# Side-chain replacements in a minibinder against a Desulfitobacterium amidase

The target was an N-acetylmuramoyl-L-alanine amidase from Desulfitobacterium.

Target sequence: MPKNMPKIEWVGTPNHRAGRNGRKPLAIVDHITAGSYPGCLSWMQNPASQASTHYLVLRDGRILQLVKDEDTAWHAGAVNKPSWSLYDGSNPNAYTLGIEHEGTDGELTGAQYQSTLWLHKQLMARYPVITVDDQRIIGHYRIDSVNRPNCPGPKFPWAQLFKDLKGENDMLDNLVIYADGDTGAALILSQKLGCPMVHKGSADKYQAAKKHWVGVQGTNDAGNIYYAGANRAETARKALE

Starting binder sequence: MISEEKIRKLARELNTTFKPGELAKNPLILKILREGDKISREELRRMIEREKNPRIREFLLEFFFK

A model of the two together, with the target as the first chain:
Amino acid sequence: MPKNMPKIEWVGTPNHRAGRNGRKPLAIVDHITAGSYPGCLSWMQNPASQASTHYLVLRDGRILQLVKDEDTAWHAGAVNKPSWSLYDGSNPNAYTLGIEHEGTDGELTGAQYQSTLWLHKQLMARYPVITVDDQRIIGHYRIDSVNRPNCPGPKFPWAQLFKDLKGENDMLDNLVIYADGDTGAALILSQKLGCPMVHKGSADKYQAAKKHWVGVQGTNDAGNIYYAGANRAETARKALE
Amino acid sequence: MISEEKIRKLARELNTTFKPGELAKNPLILKILREGDKISREELRRMIEREKNPRIREFLLEFFFK
Repeated sequence: MPKNMPKIEWVGTPNHRAGRNGRKPLAIVDHITAGSYPGCLSWMQNPASQASTHYLVLRDGRILQLVKDEDTAWHAGAVNKPSWSLYDGSNPNAYTLGIEHEGTDGELTGAQYQSTLWLHKQLMARYPVITVDDQRIIGHYRIDSVNRPNCPGPKFPWAQLFKDLKGENDMLDNLVIYADGDTGAALILSQKLGCPMVHKGSADKYQAAKKHWVGVQGTNDAGNIYYAGANRAETARKALE
Repeated sequence: MISEEKIRKLARELNTTFKPGELAKNPLILKILREGDKISREELRRMIEREKNPRIREFLLEFFFK
């Protein structure tokens, strides 16, 4: 699957805060830009705007990253009559990941949908607390129903997105499964094999003919290959063989 | 003259009311955010009254002149 694997392009923005004040991402918030690229990106890179997002998914399927996952982006805006049960009274920017989608009414192009589906899966693999449920993957309107009643828009493909995130019955040819701290080796192996990778906490959500366990001890068999050394360097060496 | 504090408040309220795509490339918004501390109140009113986007015009009149 090498030619169809999405690539995240780092573009950056001054509009962020390092760290998350000790918080971790608990949910993904989906947004619509209500305008086209490059203007929507330029706004979020303008230091005077005080607005940003972690990711921007363009209509052609490109994924741009503006803020690191571990840092705070400025995407959640005001909290007004929220319908989000995980809101705890503090600033939602500190515990959410923002994904902006280039568009107007929430309808996504095919390329855009495949990219945002892939991106959601990657973020959920990195942050396993973000499961497929309507309190962990939300629209901006769940935080601000007063000023953002139409974000990410009436045509945003919620039903299809949740269906596809719950997984399909299709069996993957290969799946890379990584332990904490072994994401680098896992990424290289997943690219070499042309297959998805997931954190071990999410591995049971997938079916694959061959599972490649990076940083996990085990005995190889027809469906499971284990790449584990005494340390991360040795695990990486085994994964690269 | 628009204070730096008022300009920062403007940016926050703009982001509450409008999406990035609605604000991107609007010359008046960009000028106010960049140079608002150098614009007289009389000049600002004239600039806002000439703004062709009625939602932006009405928002700015309310923000600056209510």

All structures and outcomes here were predicted by computation, and none was measured experimentally.

## 1. R8E

Predicted affinity for the target fell after R8E. The replacement reversed a charge on the binder's first helix. Neither the starting design nor the variant could be placed reliably on the target, so no contact explained the drop.

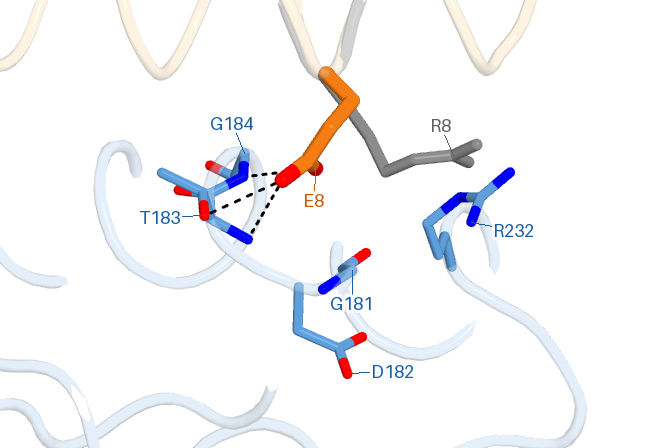
R8E near target G181, D182, T183 and R232, with the old binder overlaid on the new pose; in close-ups the old side chain is gray, the new one orange and target residues blue. Here and below, any dashes link polar atoms that lie close in one sampled model; some don't hold up in repeat predictions, and the text doesn't count them.

## 2. L23M

The model estimated that L23M left binding essentially unchanged. Methionine kept this position on the binder's second helix hydrophobic while adding flexibility. The placement remained uncertain, and the starting design stayed the running best.

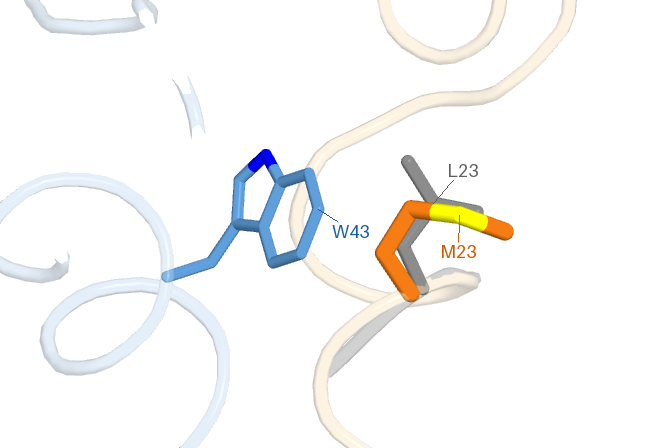
L23M beside target W43.

## 3. N15T and L23P

The N15T/L23P form was predicted to perform worse than the running best. Threonine removed an amide from the first helix, and proline restricted the backbone of the second. Without a dependable pose, neither could be singled out.

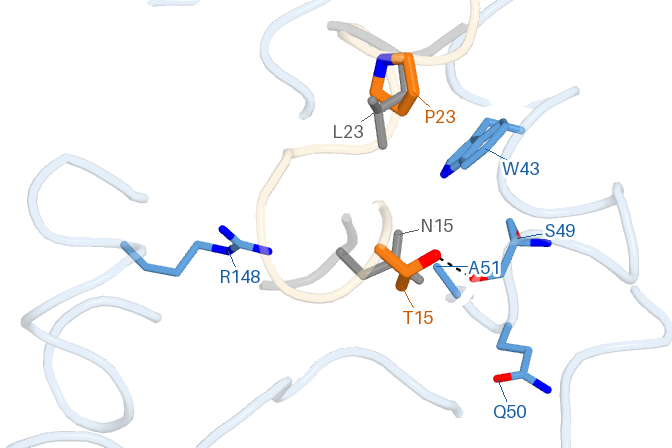
N15T and L23P with target W43, S49, Q50, A51 and R148.

## 4. T16F

The T16F variant was expected to bind less tightly than the running best. It put a large aromatic ring in place of a small, branched side chain late in the first helix. The docking stayed unresolved and offered no explanation.

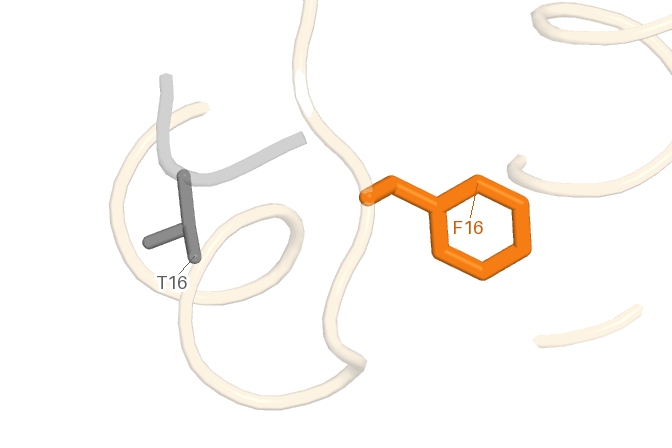
T16F, with the old binder overlaid on the new pose and no target residue near enough to draw.

## 5. F18L, E22P and K25R

Together, F18L, E22P and K25R likely made a looser binder than the running best. They removed a ring from the loop after the first helix, put proline into the second helix and exchanged one basic residue for another. Again, there were no trustworthy contacts to compare.

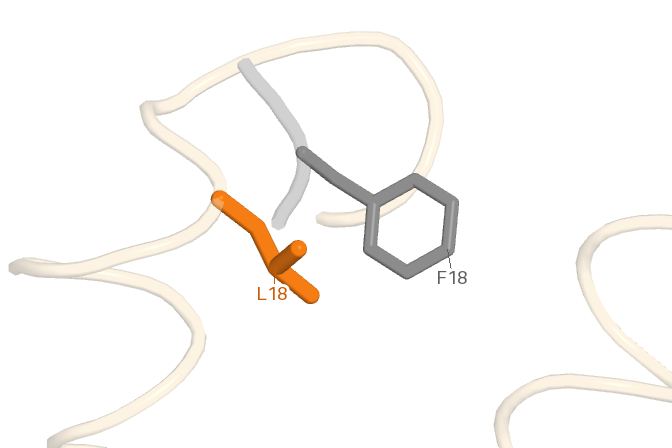
F18L, with the old binder overlaid on the new pose and no target residue within drawing range.

## 6. E22P

Computed affinity after E22P alone was about the same, and the pose was still uncertain. Proline is often tolerated in a helix's first turn. The previous loss therefore probably involved F18L, K25R or the combination.

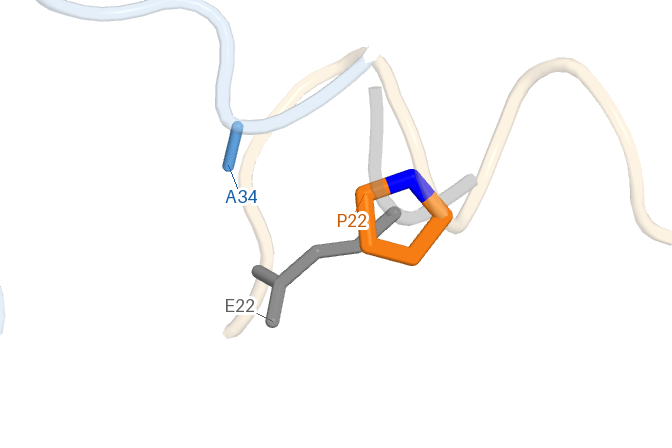
E22P beside target A34.

## 7. R8S and G21P

By the model's estimate, R8S with G21P diminished binding. Serine removed a positive charge, while proline stiffened the start of the second helix and eliminated a backbone NH. With neither design convincingly docked, the cause remained open.

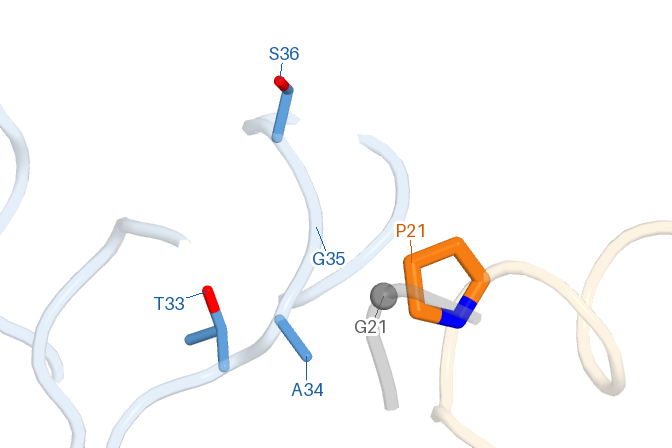
G21P near target T33, A34, G35 and S36.

## 8. G21A

Against the target, the G21A form was predicted to do worse than the running best. No reliable contacts accounted for this. Still, alanine adds only a methyl group, which suggested that binder position 21 needed glycine's small size or backbone freedom.

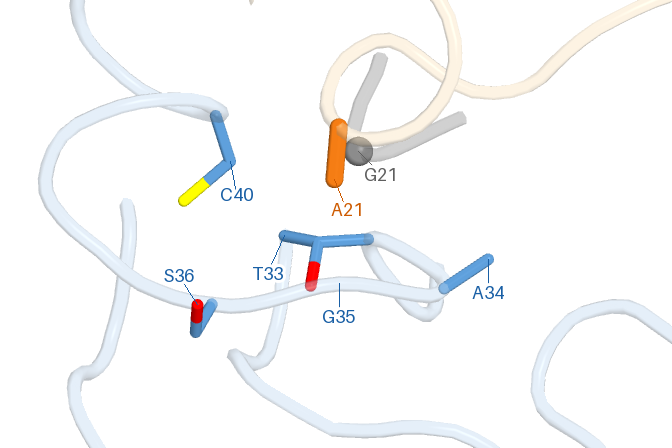
G21A with target T33, A34, G35, S36 and C40.

## 9. T17V

The T17V variant was predicted to bind more tightly and became the running best. Valine kept threonine's branched shape at the end of the first helix but exchanged its hydroxyl for a methyl group.

The binder now had a well-defined pose, although V17 only grazed target R148. So light a contact hardly explained the gain, and valine may instead have helped settle the helix end and adjoining loop.

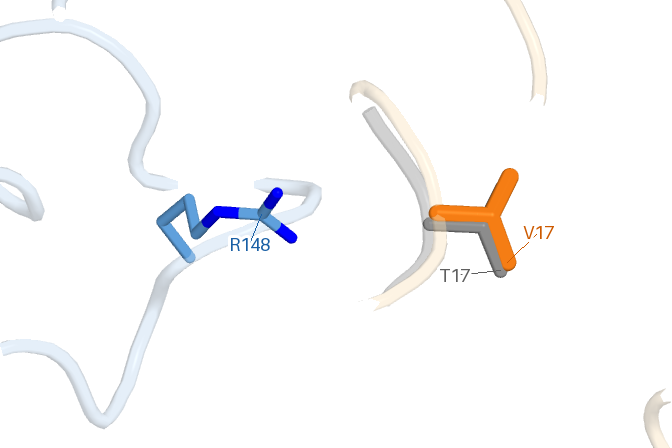
T17V beside target R148.

## 10. A11S, F18W and L23Y

A11S, F18W and L23Y likely made a far looser binder than the running best. Binder A11 had rested against target Q50, the backbone of F18 had hydrogen-bonded to target R148, and L23 had lain against target W43.

The variant lost that defined pose. Added polarity at position 11 or bulkier rings at 18 and 23 could have disturbed the fit, but their effects were not separable.

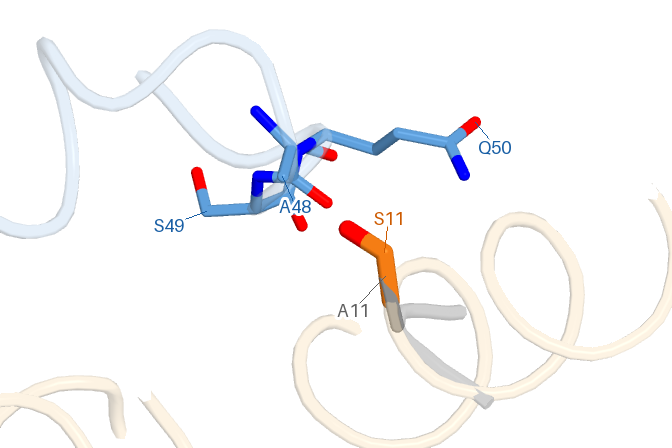
A11S near target A48, S49 and Q50, with the variant overlaid on the earlier design's pose.

## 11. R8K and T16I

Predicted affinity improved after R8K and T16I, and both joined T17V in the running best. Binder K8 kept arginine's backbone hydrogen bond to target Q50 and also nestled against that residue. I16 retained threonine's contact with target N147 and its backbone hydrogen bond to target R148, while reaching target A78 as well.

Isoleucine's larger nonpolar surface plausibly suited the alanine methyl group, though either replacement could have supplied the gain.

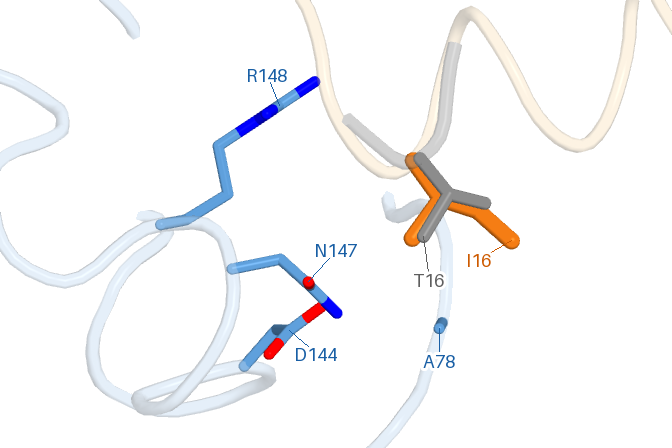
T16I among target A78, D144, N147 and R148.

## 12. V17L, E22Q and L23S

The model estimated that V17L, E22Q and L23S weakened binding. In the running best, the backbone of binder V17 hydrogen-bonded to target R148, whereas L17 merely brushed target N147 and R148. S23 still met target W43, but offered its indole ring much less hydrophobic surface than leucine had.

Binder Q22 sat closer against target A34 than glutamate had, and binder P20 picked up target M44. Those additions apparently did not offset the costs.

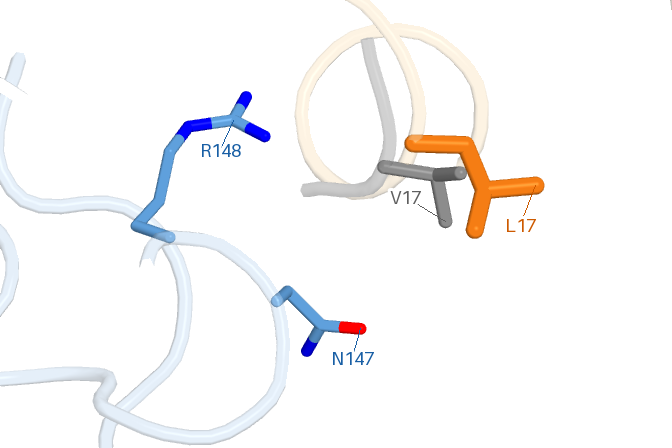
V17L beside target N147 and R148.

## 13. G21S and A24V

The G21S/A24V form was predicted to perform far worse than the running best, and its placement became unreliable. Binder G21 had formed a main-chain hydrogen bond with the backbone of target T33, and A24 had sat against target G39.

Both contacts implied a close approach with little spare room. Either larger side chain could have pushed the second helix away, consistent with the earlier cost of G21A.

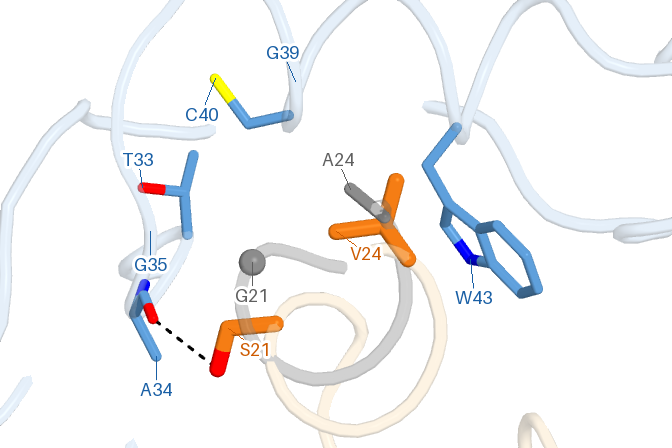
G21S and A24V with target T33, A34, G35, G39, C40 and W43.

## 14. I16F and E22K

The I16F/E22K variant was expected to bind far less tightly than the running best. Binder I16 had fitted against target A78 and N147, with its backbone bonded to target R148, while E22 had only skimmed target A34. No credible pose survived.

Since T16F had also fared poorly, the ring was a reasonable suspect, although the charge reversal may have contributed.

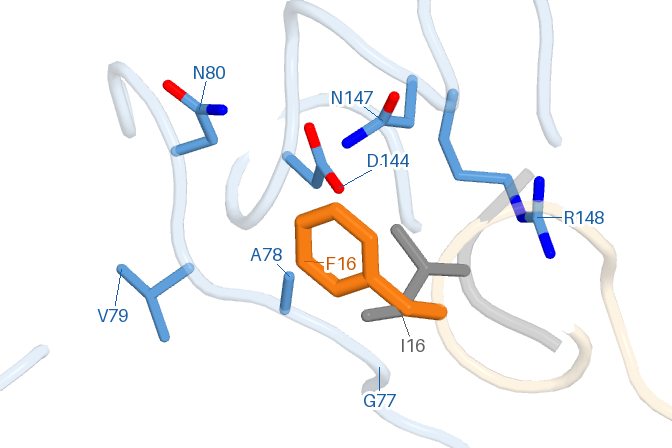
I16F near target A78, D144, N147 and R148, with the variant overlaid on the earlier design's pose.

## 15. L23I and A24G

L23I with A24G likely produced a much looser binder than the running best, and the docking became uncertain. Isoleucine moved the branch point of the side chain that had leaned on target W43. Glycine removed the methyl group facing target G39. Both residues also favor helices less than those they replaced, so the second helix may have suffered in stability as well as fit.

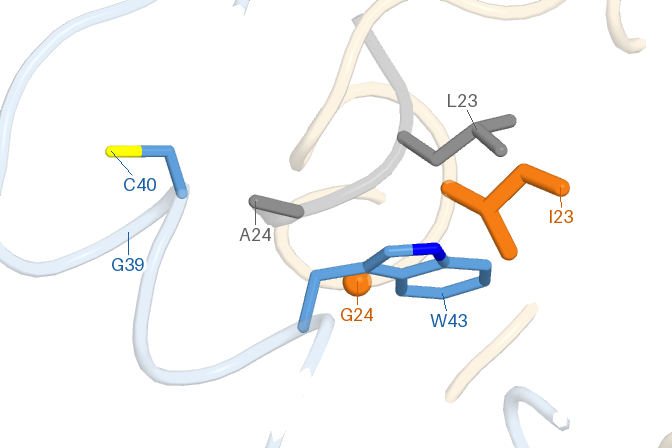
L23I and A24G near target G39, C40 and W43, with the variant overlaid on the earlier design's pose.

## 16. N15V, F18I and P20S

Computed affinity dropped sharply after N15V, F18I and P20S, and the binder could no longer be placed with confidence. Binder N15 had hydrogen-bonded to target W43 and the backbone of target S49, which valine's side chain cannot do. Its own backbone, like that of F18, had bonded to target R148.

Serine also removed the rigid ring of P20, which had rested on target C40 and W43. Any of these disruptions might have mattered.

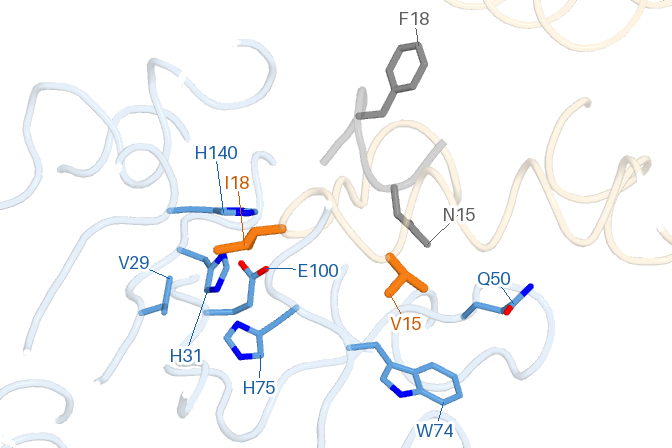
N15V and F18I near target H31, Q50, W74, H75 and E100, with the variant overlaid on the earlier design's pose.

## 17. A11G, I16Y and G21A

The model estimated that A11G, I16Y and G21A greatly diminished binding, leaving no dependable pose. Glycine removed the binder methyl group that had met target S49 and Q50. Tyrosine put a ring where isoleucine had fitted against target A78 and N147, and alanine added bulk at the backbone link to target T33. The latter two echoed earlier setbacks, but none was isolated here.

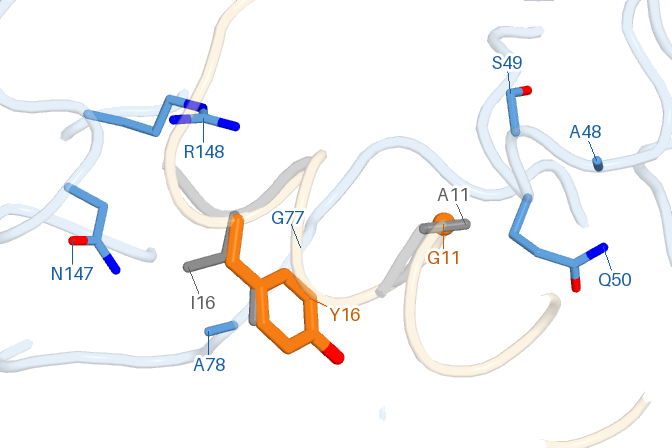
I16Y and A11G with target A48, S49, Q50, A78, N147 and R148.

## 18. K19G, I29V and D37K

The K19G/I29V/D37K form was predicted to perform far better than the running best, and all three replacements were kept. In the loop, binder K19 had formed a salt bridge with target E100, hydrogen-bonded to the backbone of target I32 and lain against target T33, A34 and R148. It had also held its positive charge close to that arginine. G19 retained only glancing contact with T33, A34 and R148.

Nearby, binder P20 gained contacts with target T33 and M44, and binder E22 formed a main-chain hydrogen bond with the backbone of target A34, while the V17 bond to target R148 disappeared. On the third helix, binder V29 preserved the contact with target W43, and position 37 had no persistent target contact before or after.

Removing lysine may have relieved repulsion and let the second helix seat more closely, though the variant did not separate the three effects.

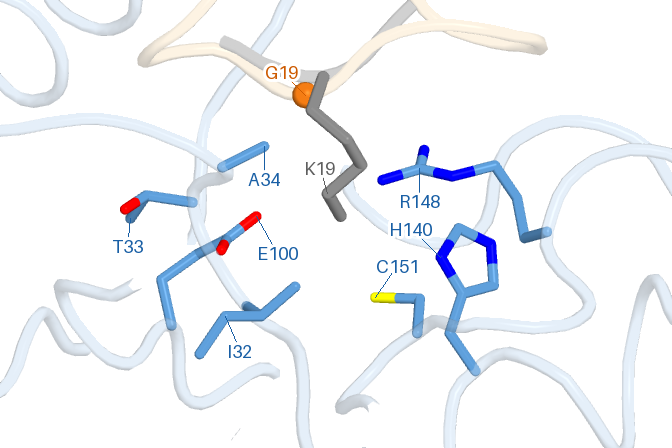
K19G among target I32, T33, A34, E100, H140 and R148.

## The final design and what the target favors

The best design overall carried R8K, T16I, T17V, K19G, I29V and D37K. It had a confidently modelled interface and was predicted to bind far better than the starting design.

Final binder sequence: MISEEKIKKLARELNIVFGPGELAKNPLVLKILREGKKISREELRRMIEREKNPRIREFLLEFFFK

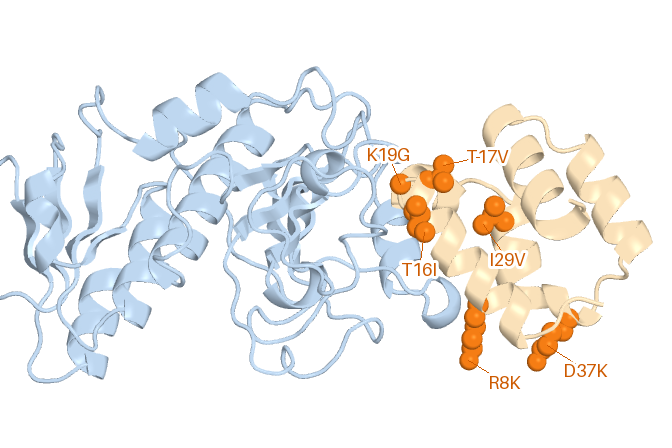
The whole final complex, with the target pale blue, the binder pale orange and side chains that differ from the start as orange spheres.

The predictions favored a hydrophobic cluster around target W43, built from binder P20, L23, V29, L30 and L33, with the amide of N15 supplying hydrogen bonds to W43 and the backbone of target S49. Along the first helix, binder K8 and R12 met target Q50, and the small A11 met target S49. Branched aliphatic residues suited binder positions 16 and 17, with isoleucine against target A78 and N147, followed by valine. The backbones of N15 and its neighbors provided the hydrogen bonding to target R148, with that of N15 persisting in the final design.

Around the start of the second helix, the predictions favored small residues: glycine at 19 and 21, and alanine at 24 against target G39. This arrangement accompanied backbone pairing of binder G21 and E22 with target T33 and A34.

The clearest things to avoid were any side chain at binder position 21 and an aromatic ring at 16. Evidence from combined replacements also argued, less firmly, against disturbing A11, N15, P20, L23 or A24, and against a lysine at 19 beside target R148, even one that formed a salt bridge.